Tuning an antibody against an inhibitor I9 domain

An isoleucine on a target helix, with two alanines close by, forms a small greasy patch in an otherwise largely polar site. The target is an inhibitor I9 domain-containing protein from leotiomyceta, and the binder is an antibody Fv. Every structure and binding outcome here is computed, and none is measured.

Target sequence: MPSYIVTCKQGATDEQVNSAKEHAKSQGGTITHEYNLIKGFAVKFDDDAIIALEAHEHVESVEADGEMRIQ

Starting design: VH: EVQLVQSGAEVKKPGESLKISCKGSGYSFTKVLIGWVRQMPGKGLEWMGIILPSKSRTRYSPSFQGQVTISADKSITTAYLQWSSLKASDTAMYYCARNVYNSDGLTTDLWGQGTLVTVSS VL: DIVMTQTPLSSPVTLGQPASISCRSSQSVELYNDIYALSWLQQRPGQPPRLLIYEGSNRFSGVPDRFSGSGAGTDFTLKISRVEAEDVGVYYCMQTFGMVYTFGGGTKVEIK

Predicted structure:
Amino acid sequence: MPSYIVTCKQGATDEQVNSAKEHAKSQGGTITHEYNLIKGFAVKFDDDAIIALEAHEHVESVEADGEMRIQ
Amino acid sequence: EVQLVQSGAEVKKPGESLKISCKGSGYSFTKVLIGWVRQMPGKGLEWMGIILPSKSRTRYSPSFQGQVTISADKSITTAYLQWSSLKASDTAMYYCARNVYNSDGLTTDLWGQGTLVTVSS
Amino acid sequence: DIVMTQTPLSSPVTLGQPASISCRSSQSVELYNDIYALSWLQQRPGQPPRLLIYEGSNRFSGVPDRFSGSGAGTDFTLKISRVEAEDVGVYYCMQTFGMVYTFGGGTKVEIK
């Protein structure tokens, strides 16, 4: 199951970030990390199902888990 | 005003190709997905698949995987449903529908007027 | 796929009387915290479907208050408190839990 980094919109509340995480879990995702410096998390999720996260109201981006550089 | 305007009715023969369209009008529909629904004459509604136009990412119902192609242009305003080779059993009304998050779930809140496709042999 | 079983298939109702339509899903459609990925649609004769109820019980904008949705888990109900002539049509429940949506078989409401 591929890994993805989900970044929530700037200004998202902790509850809105939690909404995105719970939605990912409801669709079969497994949360692997939660980030402190950005509003986001890492999830193992089916490639065919990432459209649900990409469409989520509080999600800014969904990117394949690779080299992510925080400037 | 937010609308989904579909292309006009089609009369085709088996084996012909067809591409029908669904044009959205309105502004700022972040995270809009467009779904396609079939309704065979006198029958209920059947989900065919969905597209997130901003990413060109699709998900098909298993019954329709490999049977049709759902696409969109780079704009989130127009989605397409396409057959490479029509069958008489493709005779139906086809609706497009807008899907947005409302609260924390996806909601299908707007429907096109429908495109009647008649395939006669 | 999540199978949606809708009853009754037909609901003839005397004008001004209530109607009740049931929908059962083959598995839970709960996303989290009692939020249900379940909608009710109305299709009047010759028209496209329109949304009535979303998330199990929330009435969509512009829908008359005689329409109400309820339920939890796998069992959901649409009620029309007093059926009017304009309510004739077919009603569908629809799950949007996953990206592969499914519909109930439909309930035809008609005036007897």
């Amino acid at each position: 199951m591929p890994s993805y980094i989900v970044t929530c919109k700037q200004g998202a509340t902790d509850e809105q970030v939690n909404s995105a995480k719970e939605h990912a879990k409801s669709q079969g995702g497994t949360i692997t990390h939660e980030y402190n410096l950005i509003k986001g998390f890492a999830v193992k999720f089916d490639d065919d199902a990432i459209i649900a996260l990409e469409a989520h109201e509080h999600v800014e981006s969904v990117e394949a888990d690779g080299e992510m550089r925080i400037q | 005003e937010v609308q989904l305007v579909q292309s006009g009715a089609e009369v085709k023969k088996p084996g012909e190709s067809l591409k029908i369209s669904c044009k959205g009008s309105g502004y700022s529909f972040t995270k809009v997905l467009i779904g396609w629904v079939r309704q065979m004459p006198g029958k209920g509604l059947e989900w065919m698949g969905i597209i997130l136009p901003s990413k060109s990412r699709t998900r098909y119902s298993p019954s329709f995987q490999g049977q049709v192609t759902i696409s969109a242009d780079k704009s989130i305003t127009t989605a397409y449903l396409q057959w490479s080779s029509l069958k008489a059993s493709d005779t139906a009304m086809y609706y497009c529908a807008r899907n947005v998050y409302n609260s924390d779930g996806l909601t299908t809140d707007l429907w096109g007027q429908g495109t009647l496709v008649t395939v006669s042999s | 796929d999540i199978v949606m079983t809708q009853t009754p298939l037909s609901s003839p109702v005397t004008l001004g009387q209530p109607a009740s339509i049931s929908c059962r899903s083959s598995q839970s459609v709960e996303l989290y915290n009692d939020i249900y990925a379940l909608s009710w649609l109305q299709q009047r004769p010759g028209q496209p479907p329109r949304l009535l109820i979303y998330e199990g019980s929330n009435r969509f904008s512009g829908v008359p208050d005689r329409f109400s949705g309820s339920g939890a888990g796998t069992d959901f109900t649409l009620k029309i408190s007093r059926v009017e002539a304009e309510d004739v049509g077919v009603y569908y429940c629809m799950q949007t839990f996953g990206m592969v949506y499914t519909f109930g078989g439909g309930t035809k409401v008609e005036i007897k």

Numbering runs sequentially along each chain. Binder residues are marked VH or VL, and unmarked numbered residues belong to the target. The starting design is the first running best, and a swap is carried forward only where stated.

Variant 1 changes VH leucine 52 to valine in CDR-H2, where the leucine rests against target Ile51 and Glu54. Would this be a step backward for the binder?

Prediction: Yes, binding worsens sharply. No reliable bound structure emerges, so there are no new contacts to inspect. Valine is shorter and branches nearer the backbone, and it probably cannot reach the helix as leucine does.

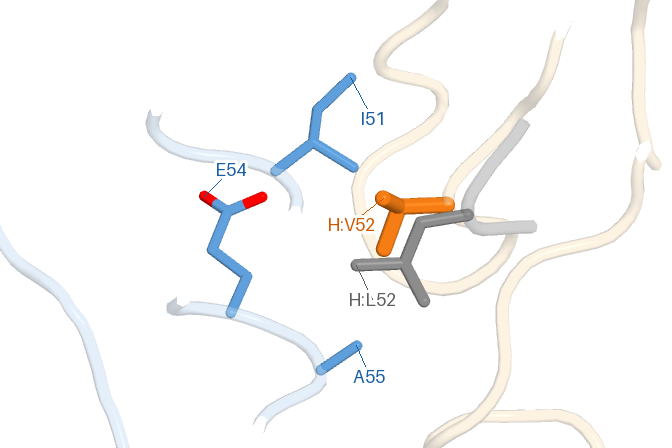
VH leucine 52 to valine, with the old side chain gray, the new one orange, and target Ile51, Glu54 and Ala55 blue. The close-ups each come from a single predicted structure, whose polar contacts are dashed; the discussion ignores those that don't recur across predictions.

Variant 2 makes two swaps in CDR-L3, VL phenylalanine 97 to leucine and VL methionine 99 to tryptophan. The phenylalanine's backbone hydrogen-bonds to target Gln27, and the methionine covers Ile51 and Ala52. Is binding preserved, improved, or reduced?

Prediction: Reduced. The complex is too uncertain to interpret. A rigid tryptophan may fit poorly where flexible methionine lay, but either swap could be responsible.

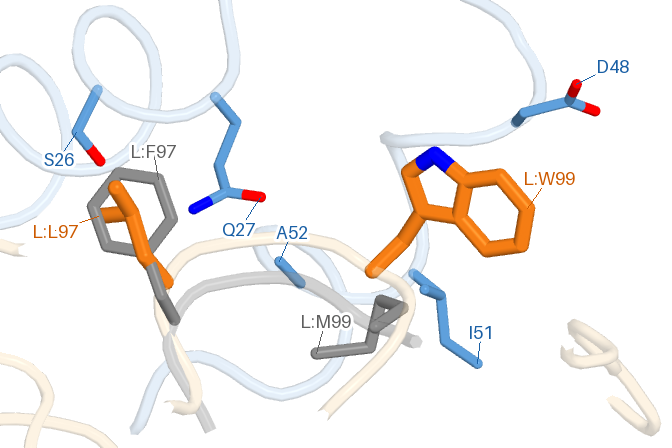
VL phenylalanine 97 to leucine and methionine 99 to tryptophan, with target Gln27, Ile51 and Ala52.

Variant 3 changes VL leucine 31 to asparagine in CDR-L1. The leucine only grazes target His23, Ser26 and Gln27. What is the impact on binding strength?

Prediction: Binding strength increases, and this becomes the running best. The asparagine merely brushes Gln27, but contacts shift elsewhere. VH Leu52 reaches Ala55, VH Arg59 meets Ala49, and VH Lys55 bonds to the Glu60 backbone, while VL Phe97 loses its bond to Gln27 and VH Tyr101 leaves Glu57. A polar side chain plausibly suits this polar edge better, though the benefit may be indirect.

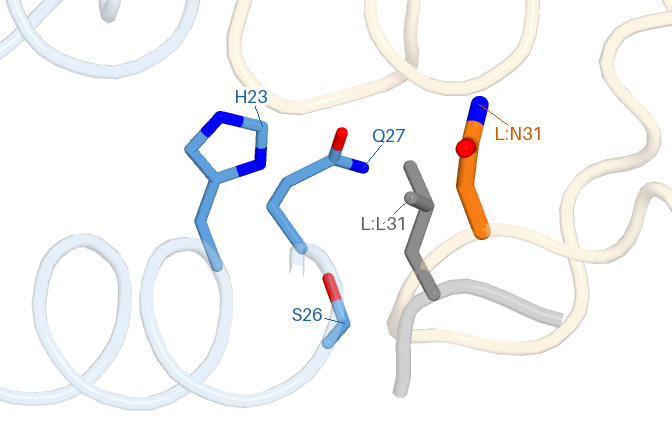
VL leucine 31 to asparagine, with target His23, Ser26 and Gln27.

Variant 4 pairs VH tyrosine 101 to phenylalanine in CDR-H3 with VL tyrosine 32 to isoleucine in CDR-L1. The VH tyrosine hydrogen-bonds to target His23 and lies against it, Ala55 and His56, while the VL tyrosine touches Glu22. Would the pair set the binder back?

Prediction: Yes, binding worsens. Phenylalanine keeps the ring contacts but loses the hydrogen bond, and isoleucine touches His23 instead of Glu22. VH Leu52 also leaves Ala55, and VH Arg59 leaves Asp48. The cost could come from either missing tyrosine.

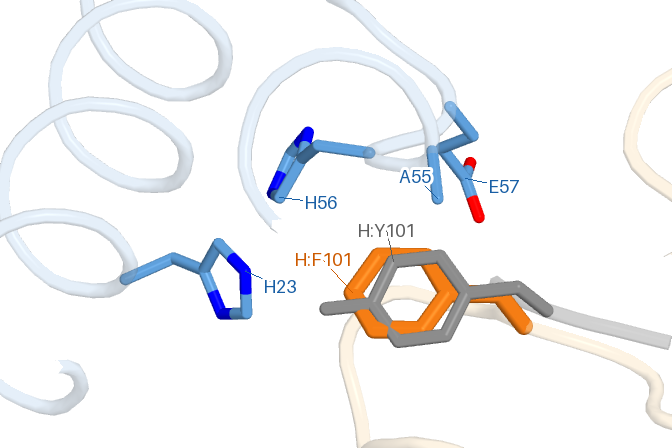
VH tyrosine 101 to phenylalanine, with target His23, Ala55 and His56.

Variant 5 changes VL glycine 98 to glutamine in CDR-L3. The glycine's backbone hydrogen-bonds to target Gln27. Does binding hold, improve, or decline?

Prediction: It declines. Glutamine keeps that bond, adds one to the Gln27 backbone and leans on the same residue, while VH Leu52 loses Ala55. The local gains do not explain the decline, which may reflect a shift in how this version of the binder sits.

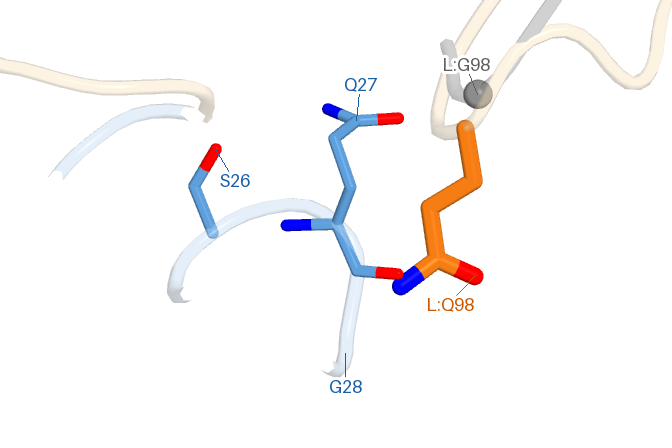
VL glycine 98 to glutamine, with target Ser26, Gln27 and Gly28.

Variant 6 changes VH lysine 55 to tyrosine in CDR-H2. The lysine lies along target Glu54 and bonds to the Glu60 backbone. How does binding strength respond?

Prediction: It decreases. Tyrosine retains both contacts and adds packing and a hydrogen bond at Ser61. The likely cost is the loss of a positive charge beside two glutamates, which the extra contacts do not repay.

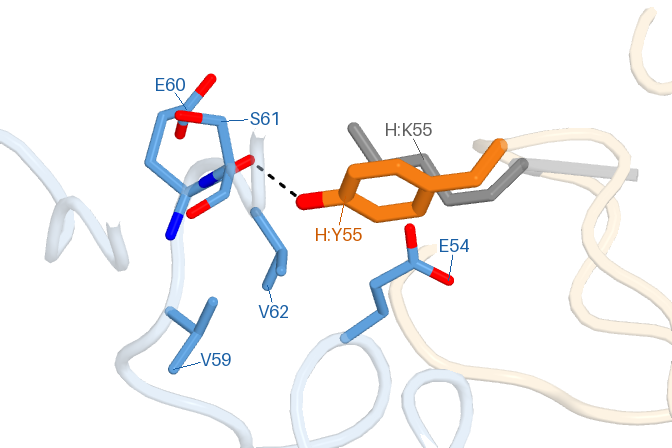
VH lysine 55 to tyrosine, with target Glu54, Glu60 and Ser61.

Variant 7 changes VH leucine 52 to tyrosine. In the running best, this leucine sits against target Ile51, Glu54 and Ala55. Would the swap be a step backward?

Prediction: Yes, a large one, and the binder can no longer be placed with confidence. With both smaller valine and larger tyrosine faring badly, this spot appears to need leucine's particular size and shape.

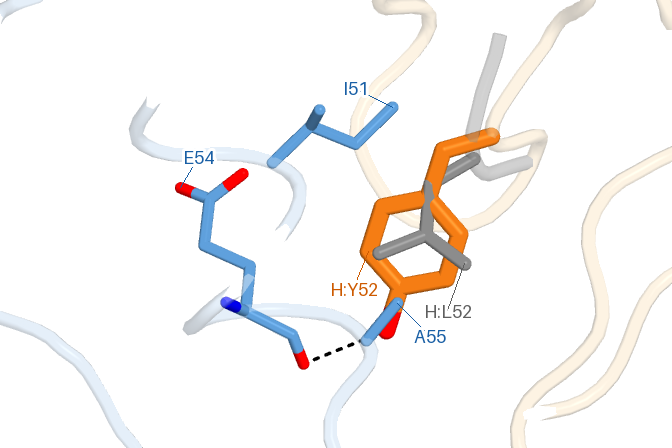
VH leucine 52 to tyrosine, with target Ile51, Glu54 and Ala55.

Variant 8 changes VH serine 103 to aspartate in CDR-H3. The serine makes only faint contact with target Ser19, His56 and Glu57. Is binding preserved, improved, or reduced?

Prediction: Improved, and the aspartate joins the running best. It hydrogen-bonds to Ser19 and His58, and through its backbone to His23. VH Tyr101 trades its His23 bond for one to Gln27, touches Ala52 and pairs backbones with Glu57. This network seems to outweigh both the like charge of nearby Glu57 and the lost contacts of VH Lys55 with Glu60 and VH Arg59 with Asp48.

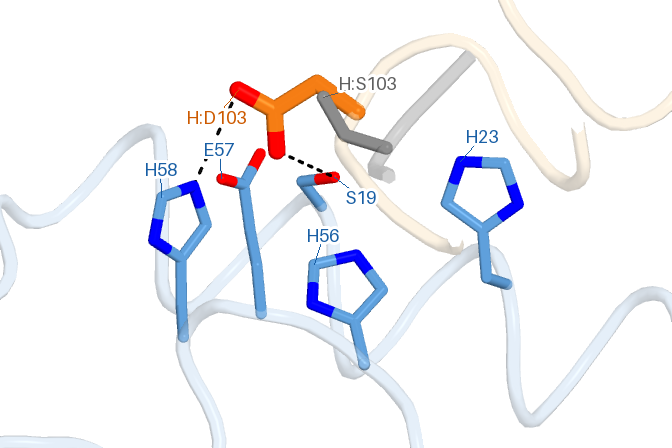
VH serine 103 to aspartate, with target Ser19, His23, Glu57 and His58.

Variant 9 combines VH tyrosine 101 to phenylalanine with VL glycine 98 to glutamine. The tyrosine now bonds to target Gln27 and the Glu57 backbone and touches His23, Ala52, Ala55 and His56, while the glycine scarcely reaches Gln27. What happens to binding strength?

Prediction: It is essentially unaffected, and neither swap is kept. Phenylalanine loses only the Gln27 bond, while glutamine settles against Gln27 and bonds to the Ser26 backbone. The swaps could each be harmless, or they could offset one another.

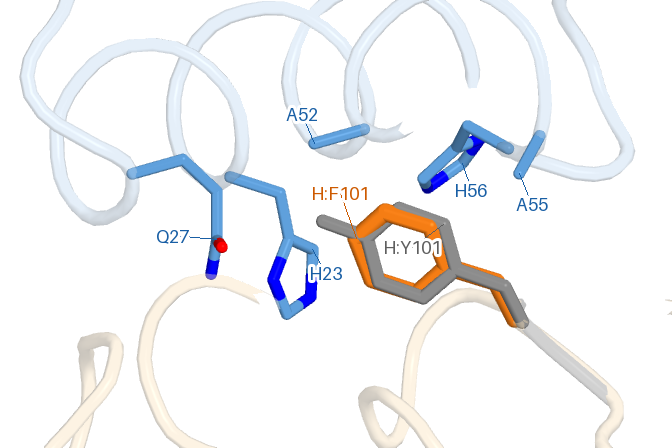
VH tyrosine 101 to phenylalanine, with target His23, Gln27, Ala52 and Ala55.

Variant 10 changes VH tyrosine 101 to phenylalanine alone, starting from the same ring contacts and bonds to target Gln27 and Glu57. Would this be a step backward?

Prediction: Yes, binding worsens. The ring still meets His23, Ala55 and His56, but both bonds and the Ala52 contact disappear. VH Asp103 also loses its bond to His23, although VL Tyr32 and VL Gly98 gain bonds. The hydroxyl may help seat the loop, and the glutamine in variant 9 apparently makes up for its absence.

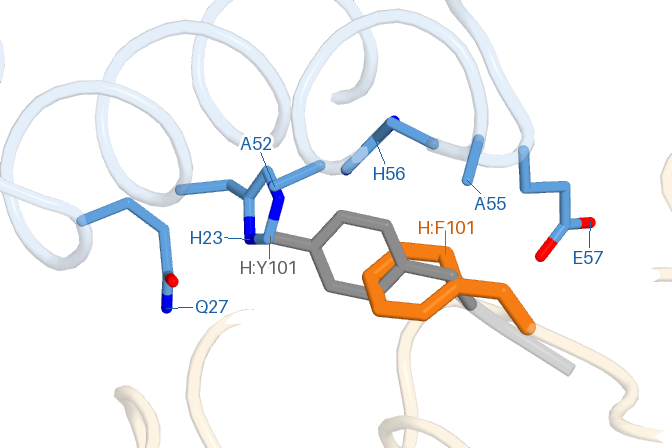
VH tyrosine 101 to phenylalanine, with target His23, Gln27, Ala52 and Glu57.

Variant 11 tests VL glycine 98 to glutamine alone, with the glycine just skimming target Gln27. Is binding preserved, improved, or reduced?

Prediction: Preserved, so the running best stands. Glutamine rests on Gln27, bonds to it through its own backbone and bonds to the Ser26 backbone, while VH Tyr101 loses its Gln27 bond. That looks like an even trade. The same swap hurts in variant 5, before VH Asp103 is present, so its effect depends on the rest of the interface.

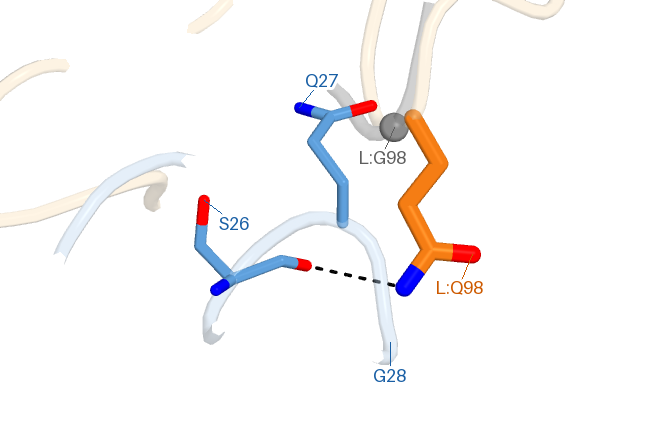
VL glycine 98 to glutamine, with target Ser26, Gln27 and Gly28.

Variant 12 changes VL asparagine 31 to glutamine. The asparagine by now rests against target His23. What is the impact on binding strength?

Prediction: Little or none, and asparagine stays. Glutamine keeps the His23 contact, and its backbone adds a bond to Ser26. This edge seems to accept either amide.

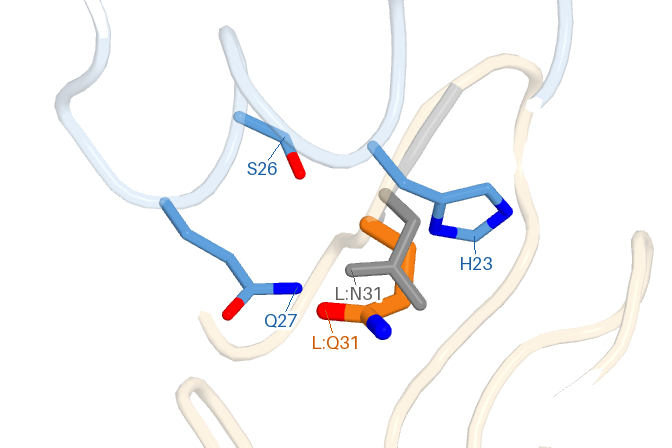
VL asparagine 31 to glutamine, with target His23, Ser26 and Gln27.

Variant 13 makes two CDR-H3 swaps, VH asparagine 102 to tyrosine and VH glycine 105 to glutamate. The asparagine lies against target Glu57, and the glycine lightly brushes His23. Would these set the binder back?

Prediction: Yes, binding worsens. Glutamate bonds to Gln27, but the new tyrosine finds no lasting partner. VH Tyr101 loses its hold on Gln27, His56 and Glu57, while VH Arg59 regains Asp48 and VL Tyr32 meets Ser26. Either swap may disturb the loop's fit.

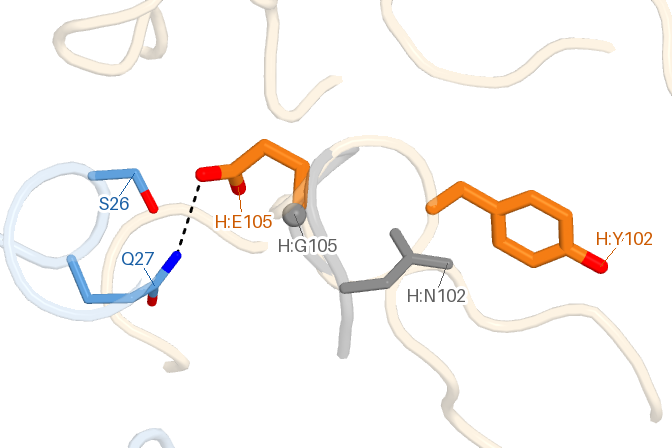
VH asparagine 102 to tyrosine and glycine 105 to glutamate, with target Ser26 and Gln27 and the old binder overlaid on the new pose.

Variant 14 pairs VH arginine 57 to phenylalanine in CDR-H2 with VH aspartate 103 to glutamate. The arginine spans target Ile50, Ile51 and Glu54, forming a salt bridge with the last, and the aspartate bonds to Ser19, His23 and His58. Does binding hold, improve, or decline?

Prediction: It declines steeply, leaving no trustworthy model of the complex. The longer glutamate might overshoot the aspartate's partners, or the phenylalanine might crowd the helix. The two effects cannot be separated.

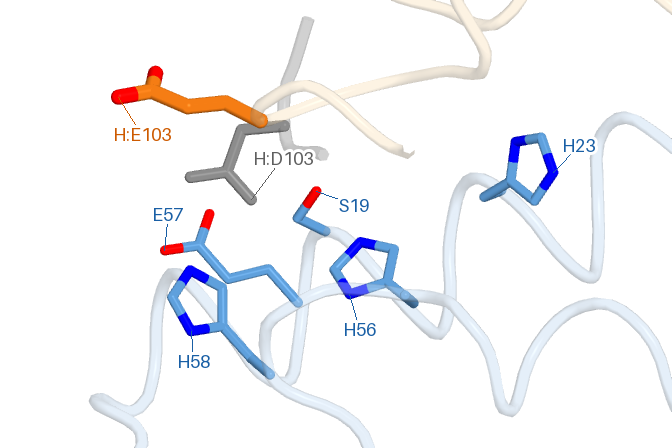
VH aspartate 103 to glutamate, with target Ser19, His23 and His58.

Variant 15 pairs VH arginine 57 to serine with VL glycine 98 to isoleucine. The arginine again covers target Ile50 and Ile51 and bridges to Glu54, and the glycine grazes Gln27. How does binding strength respond?

Prediction: It increases, and both swaps are kept. Serine touches Ile51 and hydrogen-bonds to Glu54, so the salt bridge appears dispensable here. Isoleucine hardly meets Ser26 and Gln27, but the backbones of VL Phe97 and VL Met99 now bond to Gln27 as VH Tyr101 releases it. A better-seated CDR-L3 may contribute, though neither swap can be credited alone.

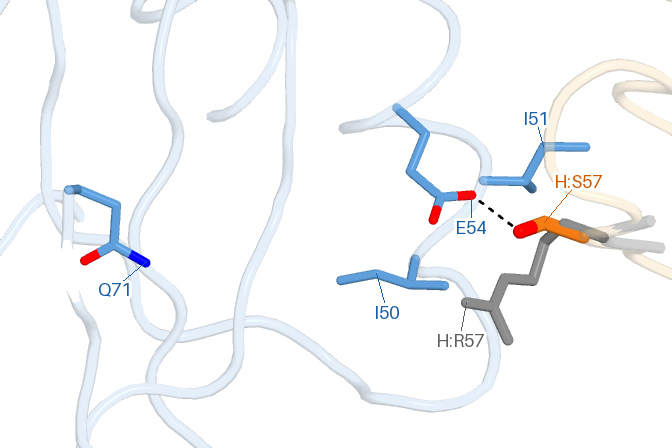
VH arginine 57 to serine, with target Ile50, Ile51 and Glu54.

Variant 15 is the best overall, with a confidently modelled interface and far better predicted binding than the start. It carries VH Ser57, VH Asp103, VL Asn31 and VL Ile98.

Final design: VH: EVQLVQSGAEVKKPGESLKISCKGSGYSFTKVLIGWVRQMPGKGLEWMGIILPSKSSTRYSPSFQGQVTISADKSITTAYLQWSSLKASDTAMYYCARNVYNDDGLTTDLWGQGTLVTVSS VL: DIVMTQTPLSSPVTLGQPASISCRSSQSVENYNDIYALSWLQQRPGQPPRLLIYEGSNRFSGVPDRFSGSGAGTDFTLKISRVEAEDVGVYYCMQTFIMVYTFGGGTKVEIK

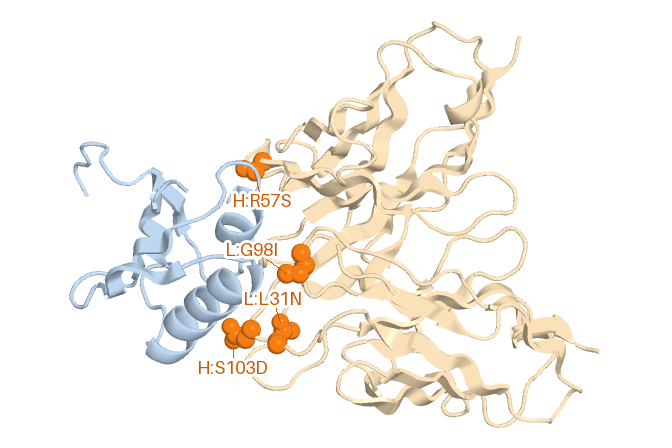
The final complex, with the target pale blue, the binder pale orange and the side chains that differ from the start as orange spheres.

The predictions favor closely fitted hydrophobic side chains over target Ile51, Ala52 and Ala55, supplied by VH Leu33, VH Leu52 and VL Met99. Beside them, VH Lys55 offers positive charge near Glu54, and VH Lys31, never varied, bonds to the target backbone. Around Ser19, His23 and His58, they favor a short acid at VH 103, tyrosine at VH 101 and an amide at VL 31. Serine at VH 57 and isoleucine at VL 98 are favored as a pair, with the CDR-L3 backbone holding Gln27.

They argue against resizing VH Leu52, trading VH Lys55 for tyrosine, or removing the VH Tyr101 hydroxyl on its own. New aromatic rings at VH 57, VH 102 and VL 99 also look unpromising, though each appears only alongside another swap. On this target, added contacts alone are a poor guide to stronger predicted binding.